Side-chain swaps in an antibody Fv against FliS

The target is the bacterial flagellar secretion chaperone FliS: MNRPNGYGQYKQVQINTASPGKLILLLYQGAIKSLKKSLDLMDRKDFGGKGDAIIKAQDILMELNMVLDHGAGEIAHSLQQIYLYAYKRLVVANLEMDRDAISEIVEILENLYEAWEEAVQKTEGIVPVPEPRVTSMSVTG

The starting Fv, numbered sequentially along each of VH and VL, is: VH: QVQLVQSGAEVKKPGASVKVSCKAFGYTYAKDYSHWVRQAPGQGLEWVGWIKLDSGNTNYAQKFQGRVTMTRDTSISTAYMELSRLRSDDTAVYYCARRKSPRSFSFIWGQGTMVTVSS VL: DIQMTQSPSSVSASVGDRVTIACRASESVGALLNWYQQRPGKAPQLLIYAGLLRASGVPSRFSGSGSGTDFTLTINSLQPEDFATYYCQQLNSEPLTFGGGTKLEIK

Structure prediction before any mutation:
């Protein structure tokens, strides 16, 4: 199935209206929302909709992976490995209807979102290639 | 509210066998793995192996091959680890642990079962 | 088998100190690494997962870093309840091996 790249279009619109850190926060929010939607759809036995919501979250994980600055050192590699883990885990969770796996990925993304949110607030502006702060391990991608 | 409850402490003589049980409450994953980890007094944690609860397939650390047997009874949500030909250096706390789901980072741990091997 | 080397094997520290514990894998484990805290007589408790993320209810003074082969657990501003033994565990391949442990003792 040949789908247009909605994330490319989304990225272009967000670049015009939001800082790079804000764009990352929006991607996390989108993935979290889509996974929570998949849990609700699973409860309603809408398994096609559940699958679509999981796939949307996986597409967002790929976009987060594509925007990593691998020149930022070890934090970028750590995030890449977490995104890969989440993506692979969601493949199996979708096939086996594993609510706990989906919920664990939501928790991972919420944890990362909070760290990113703190980093964005502390940088007082647009920081296209941020470095990790002393007390935060996953902020500032 | 998932809980793993293990059988009580055991005192055994060298050469005997011990069978430790691990019963799950509020836990329904038939495709899950029951892992076993032991810890000798004052020592670190050592992975013993797992049993896959749906198939009964097992994987044991090489150190325990030939002496450990893991089984399960899915009708009562219980996994077992049996260790034979006990030696004094098998004295340890034996923990069972289950993942919340396959490949999860999170394990639910039992309370541990002290096995003491002494003459 | 993936060997997990933990250092130091013990450390003596005071309340308020910053402590760093290292864990090295003999081959890459990606992000598939847990840190545990263990108090005497208790099962290990998950502290950090994926090398980086705090488990639910873990105070912010605990942080993890690293990926691949080299991982670090840092405890900032040590508290009395932090005196325990700490273990890393790799989840990349079976056997799911542990580091040798680091005993953190009050000075």

All structures and binding outcomes here are computed predictions, and none has been measured.

Variant 1. The first swap is VL Leu52→Ile, in CDR-L2: predicted binding improves. Leucine lies against FliS Ile75 and Ile82, whereas isoleucine, in a shifted pose, meets Ser78, Ile82 and Pro132. VL Leu53 also reaches FliS Ile82, and VL Arg54 hydrogen-bonds to the backbone of FliS Pro132. A hydrophobic side chain that branches nearer the backbone may fit this helical surface better. This variant becomes the incumbent, the best design so far and the base for further swaps.

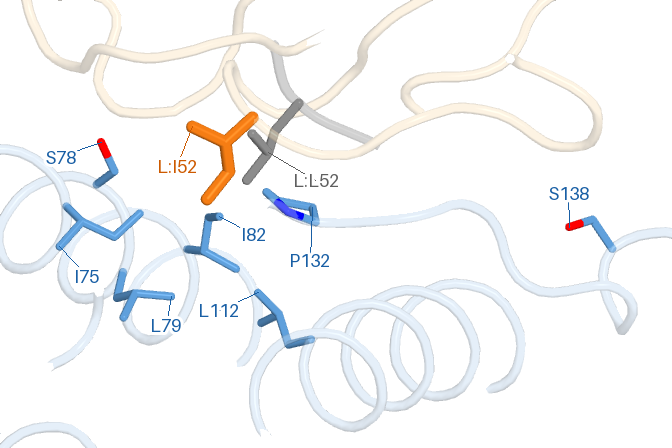
VL Leu52→Ile near FliS Ile75, Ser78, Ile82 and Pro132, with the old side chain gray, the new one orange and target residues blue. Each close-up shows one of several predicted models, with close polar atoms joined by dashes; the description keeps to bonds found in a majority of the models.

Variant 2. Carrying VH Arg103→Gln, VH Ser106→Lys and VL Leu32→Lys, the Fv is predicted to bind far more weakly than the incumbent. VH Lys106 gains a salt bridge to FliS Glu107, but packing is lost between VH 103 and FliS Arg89, and between VL 32 and FliS Tyr85. The pose shifts, and hydrogen bonds to FliS Arg89 and Glu104 disappear. These losses apparently outweigh the new charge pair, though no single swap can be blamed.

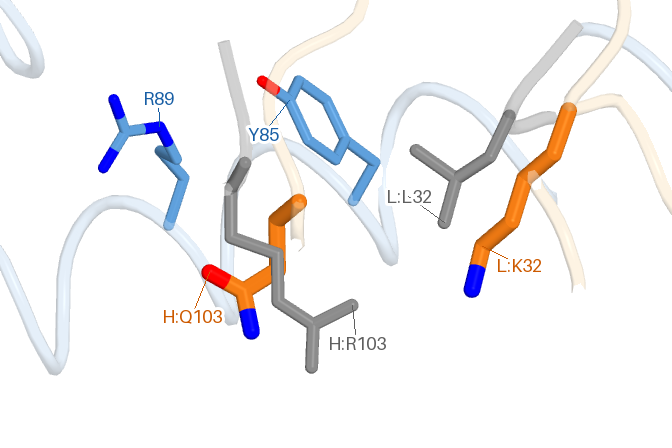
VH Arg103→Gln and VL Leu32→Lys with FliS Tyr85 and Arg89.

Variant 3. Following VH Pro102→Gly, in CDR-H3, modelled binding is greatly enhanced. The incumbent's proline has no lasting contact, while glycine's backbone hydrogen-bonds to FliS Arg89. Neighbouring VH Arg103 gives up its backbone bond to FliS Tyr85, settles against Asp100 and Glu104, and forms a salt bridge with Glu107. Glycine's flexibility plausibly lets the loop present arginine to this acidic patch, offsetting contacts lost by VH Ser101 and VL Leu53. The swap is kept.

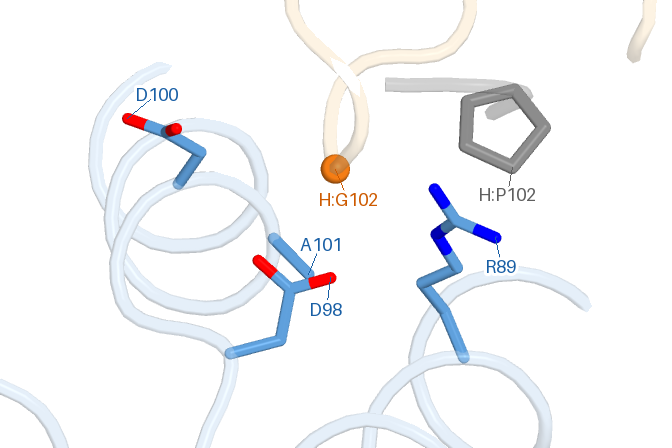
VH Pro102→Gly near FliS Arg89 and Asp100, with the old binder laid onto the new pose.

Variant 4. The incumbent is changed by VL Ala31→Pro, in CDR-L1, and the predicted result is weaker binding. Both residues rest on FliS Gln81 and Ile82, but the pose shifts. VL Gly66 gains a backbone bond to FliS Glu74, while CDR-H3 loses glycine's bond to FliS Arg89 and arginine's packing against Asp100 and Glu104. In this background, the cost seems to fall away from the swapped position.

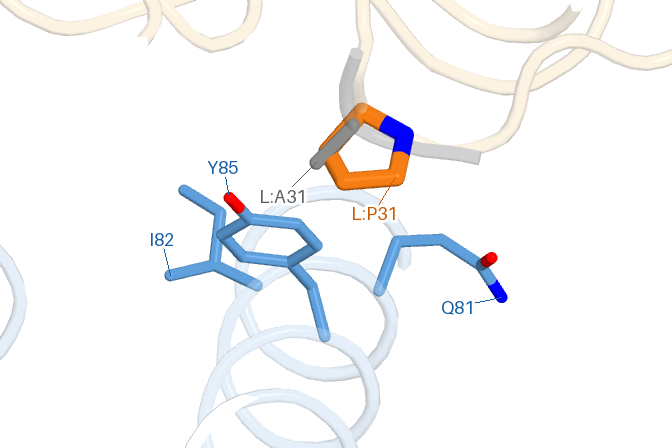
VL Ala31→Pro with FliS Gln81, Ile82 and Tyr85.

Variant 5. Next comes VH Ser104→Pro: computed binding worsens sharply. Serine both touches and hydrogen-bonds to FliS Tyr85, and its backbone bonds to Glu104. Proline keeps only the packing, and VH Phe105 also loses its backbone bond to FliS Glu104. Proline has no amide hydrogen and restricts the backbone, which could explain why both bonds to the glutamate go.

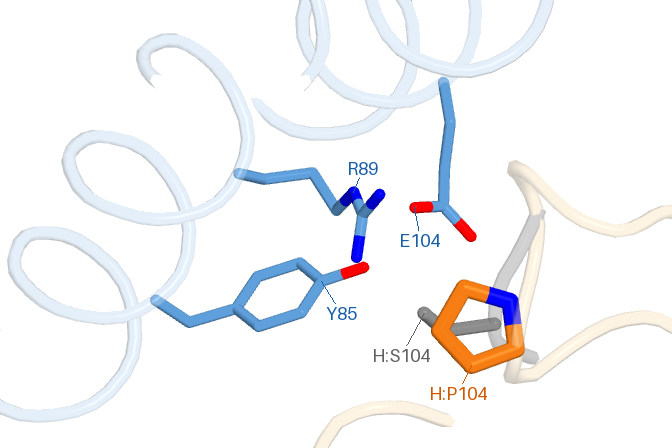
VH Ser104→Pro with FliS Tyr85, Arg89 and Glu104.

Variant 6. With VH Arg103→Tyr, VL Ile52→Tyr and VL Ser56→Trp, the Fv is expected to be a much weaker binder. No reliable pose emerges, so the new contacts are unknown. Tyrosine cannot reproduce arginine's salt bridge to FliS Glu107 and may fit poorly where isoleucine meets Ser78 and Ile82, but the swaps' effects cannot be separated.

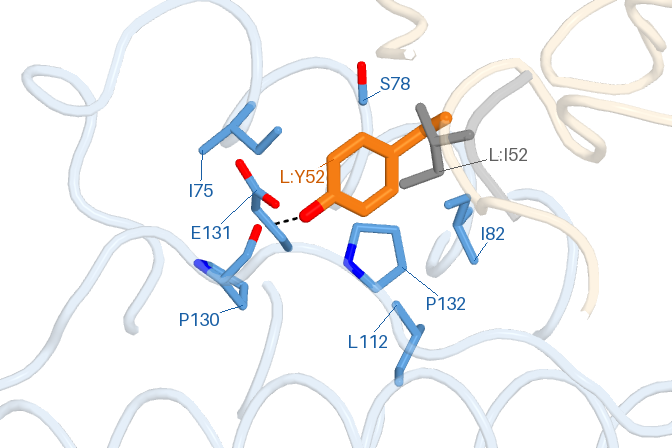
VL Ile52→Tyr with FliS Ile75, Ser78 and Ile82.

Variant 7. After VH Ser104→Tyr, predicted binding is greatly reduced. The backbone bond to FliS Glu104 survives, but serine's contacts with Tyr85 vanish and the pose shifts. A rigid aromatic ring may be hard to accommodate here, and it supplies no replacement contact.

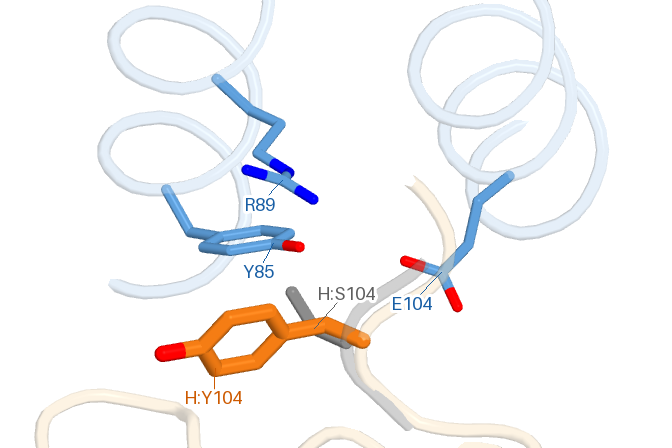
VH Ser104→Tyr with FliS Tyr85, Arg89 and Glu104.

Variant 8. The swap is VH Arg103→His, and a large impairment of modelled binding follows. In a shifted pose, histidine still touches FliS Glu104 but lacks the Asp100 contact and the Glu107 salt bridge. Shorter and mostly neutral, it probably cannot span this acidic helix face as arginine does.

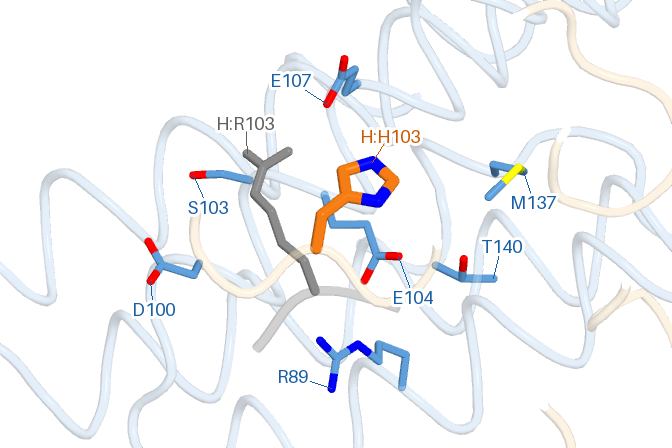
VH Arg103→His with FliS Asp100, Glu104 and Glu107.

Variant 9. Consider VH Tyr29→Ser, in CDR-H1: predicted binding holds about level. The tyrosine contacts FliS Asp100 in the starting design but has no stable partner in the incumbent, and serine finds none either. There is apparently little to lose, and the incumbent stays.

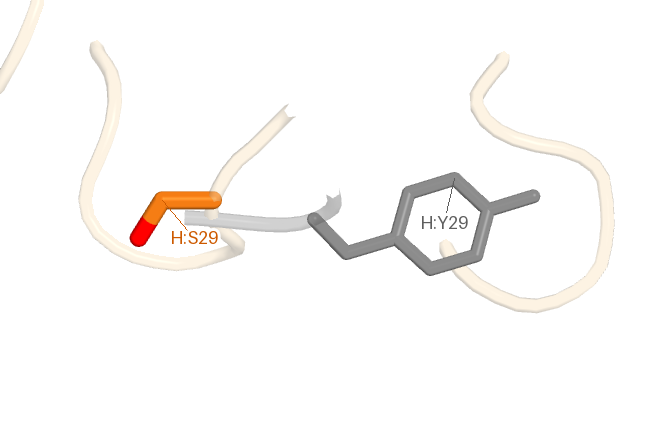
VH Tyr29→Ser, with no FliS residue close enough to draw.

Variant 10. Carrying VL Ala31→Gly, the Fv is computed to be a far weaker binder. Alanine sits against FliS Gln81 and Ile82, whereas glycine only grazes FliS Ile55 in a different pose. Even a methyl group may matter for seating this loop, and glycine's extra freedom could unsettle it further.

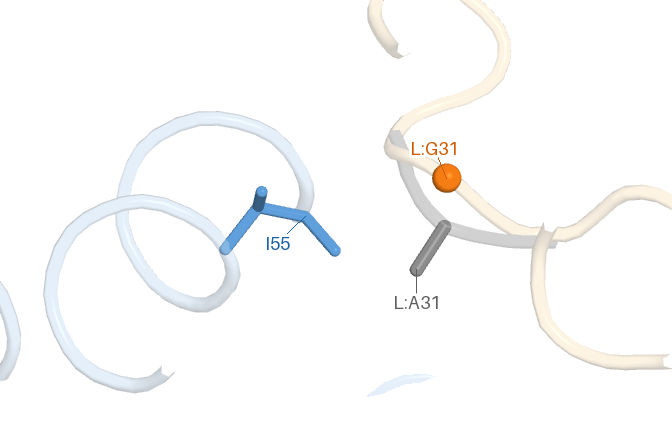
VL Ala31→Gly near FliS Ile55, with the old binder laid onto the new pose.

Variant 11. Following VL Ser56→Asn, in CDR-L2, predicted binding is essentially unaltered. Serine only brushes FliS Ser136 and Ser138, and asparagine makes no persistent contact. This peripheral position seems indifferent to a modest polar exchange, and the swap is not kept.

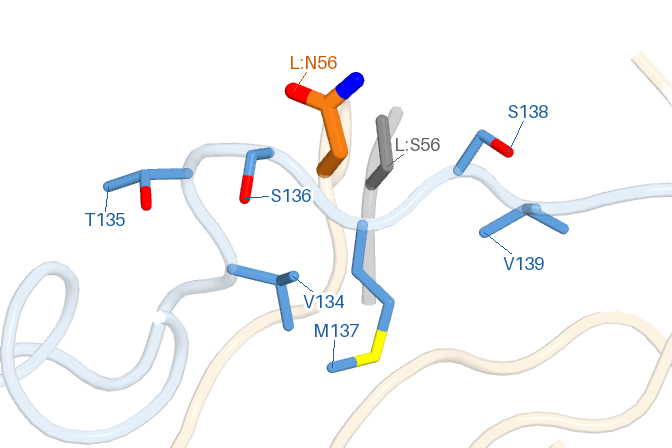
VL Ser56→Asn with FliS Ser136 and Ser138.

Variant 12. The incumbent receives VL Gly30→Asp, in CDR-L1, and expected binding falls steeply. Glycine makes only glancing contact with FliS Gln81, and the variant cannot be placed with confidence. The loop may need glycine's small size or backbone freedom, but the contacts do not explain the loss.

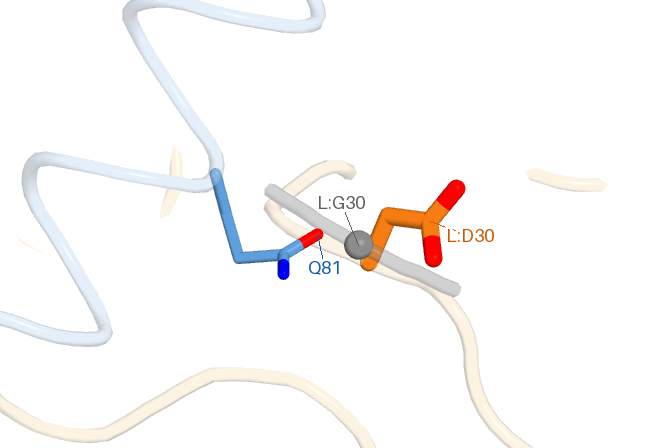
VL Gly30→Asp with FliS Gln81.

Variant 13. Here the swap is VL Ile52→Thr: modelled binding worsens greatly, and the pose becomes uncertain. Threonine branches like isoleucine but is smaller and polar. The contact with FliS Ser78 and Ile82 therefore seems to need hydrophobic bulk as well as shape.

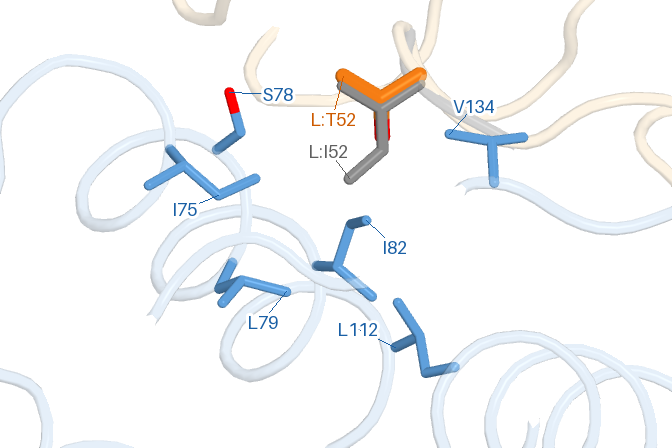
VL Ile52→Thr near FliS Ser78 and Ile82, with the variant laid onto the earlier design's pose.

Variant 14. Bearing VH Arg103→Ser, VH Ser104→Tyr and VL Ser56→Thr, the Fv is predicted to bind far less well. There is no dependable pose to interpret. Serine cannot form the salt bridge to FliS Glu107, and the tyrosine swap is already unfavourable alone, so both VH swaps are plausible contributors.

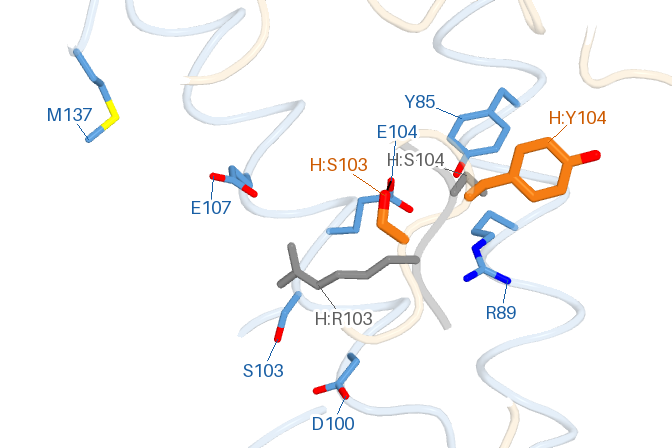
VH Arg103→Ser and VH Ser104→Tyr with FliS Tyr85, Asp100, Glu104 and Glu107.

Variant 15. After VH Tyr29→Ser, VH Ser104→Arg and VL Ala31→Pro, computed binding is enhanced. The pose shifts, and VL Pro31 covers FliS Tyr85 as well as Gln81 and Ile82. VH Arg104 keeps the backbone bond to FliS Glu104 but drops serine's Tyr85 contacts, while VH 29 remains unengaged. Alone, the proline swap is unfavourable and the VH 29 swap neutral, so context appears to matter. Arginine may suit the acidic surroundings while proline takes over at Tyr85, but arginine shows no salt bridge and is never tested alone. All three swaps enter the incumbent.

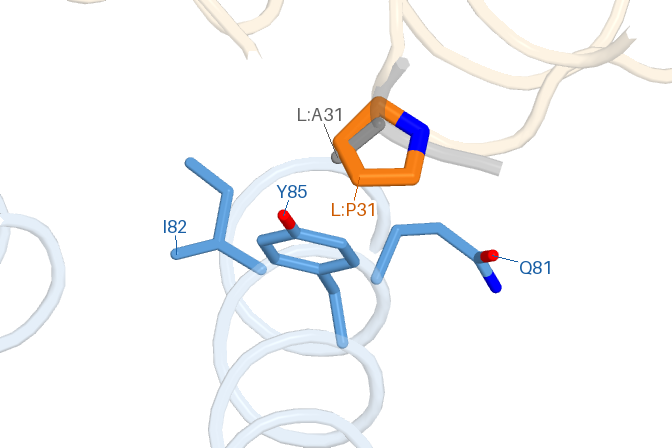
VL Ala31→Pro with FliS Gln81, Ile82 and Tyr85.

Variant 16. The Fv is changed by VH Ser106→Gly, VL Pro31→Val and VL Leu32→Phe, and severe impairment of binding is predicted. Valine retains FliS Gln81 and Ile82 but misses Tyr85, and VL Ser67 leaves FliS Gln81 as the pose shifts. Phenylalanine, like leucine, meets FliS Tyr85, and glycine, like serine, skims Glu104. Reduced packing may contribute, though no swap is isolated.

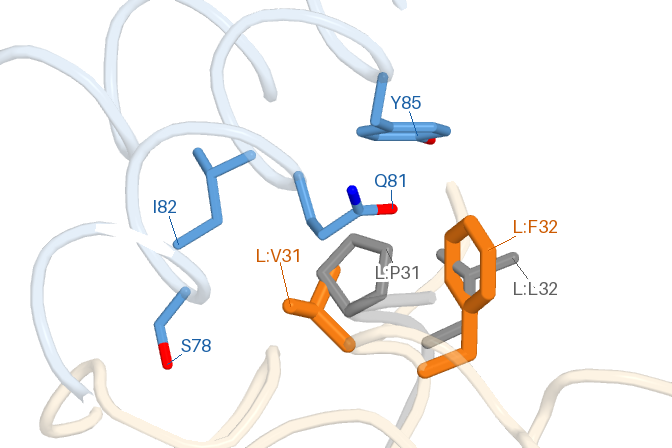
VL Pro31→Val and VL Leu32→Phe with FliS Gln81, Ile82 and Tyr85.

Variant 17. Now take VL Arg54→Lys, in CDR-L2: predicted binding stays about the same. Both residues hydrogen-bond to FliS Asn111 through the backbone, which probably explains why exchanging these positive side chains matters little. The incumbent stands.

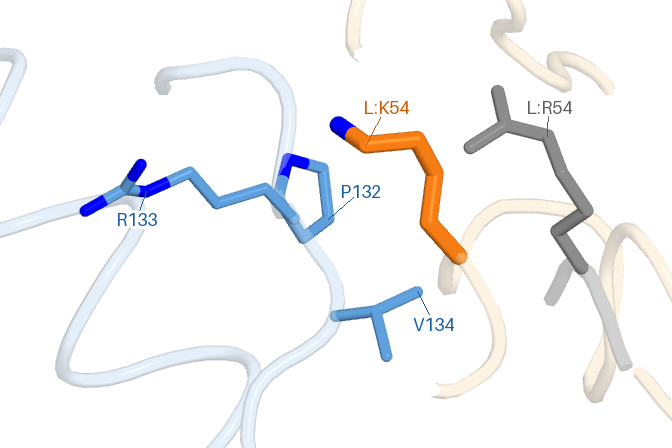
VL Arg54→Lys with FliS Pro132, Arg133 and Val134.

The best design overall is variant 15, predicted to bind far better than the start. It carries VH Tyr29→Ser, VH Pro102→Gly, VH Ser104→Arg, VL Ala31→Pro and VL Leu52→Ile, and its interface is modelled with confidence.

Its sequence is: VH: QVQLVQSGAEVKKPGASVKVSCKAFGYTSAKDYSHWVRQAPGQGLEWVGWIKLDSGNTNYAQKFQGRVTMTRDTSISTAYMELSRLRSDDTAVYYCARRKSGRRFSFIWGQGTMVTVSS VL: DIQMTQSPSSVSASVGDRVTIACRASESVGPLLNWYQQRPGKAPQLLIYAGILRASGVPSRFSGSGSGTDFTLTINSLQPEDFATYYCQQLNSEPLTFGGGTKLEIK

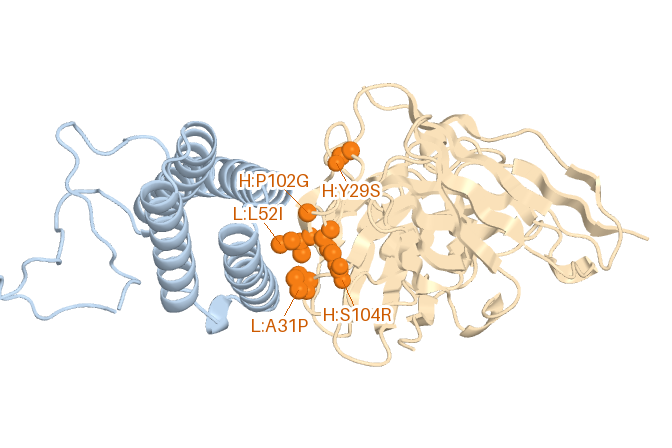
The final complex, with FliS pale blue, the Fv pale orange and side chains that differ from the start as orange spheres.

Against the acidic FliS patch of Asp100, Glu104 and Glu107, the predictions favour the long, positive arginine at VH 103, beside a flexible glycine at VH 102 that bonds to FliS Arg89. They also favour backbone hydrogen bonds from VH 104 and VH Phe105 to FliS Glu104, with the phenylalanine ring against Tyr85 and Ile108.

On the light-chain side, they favour aliphatic packing on the FliS helices: VL Ile52 on the target's Ser78 and Ile82, VL Leu32 on its Tyr85, and VL Leu53 on its Ile108, Asn111 and Leu112. VL 31 suits a compact nonpolar residue, with proline favoured only alongside VH Arg104 and VH Ser29. VH 29, VL 54 and VL 56 tolerate the single swaps tried.

The predictions disfavour removing the charge at VH 103, placing proline or tyrosine at VH 104, making VL 52 small and polar, trimming VL 31 to glycine, and replacing VL Gly30 with aspartate.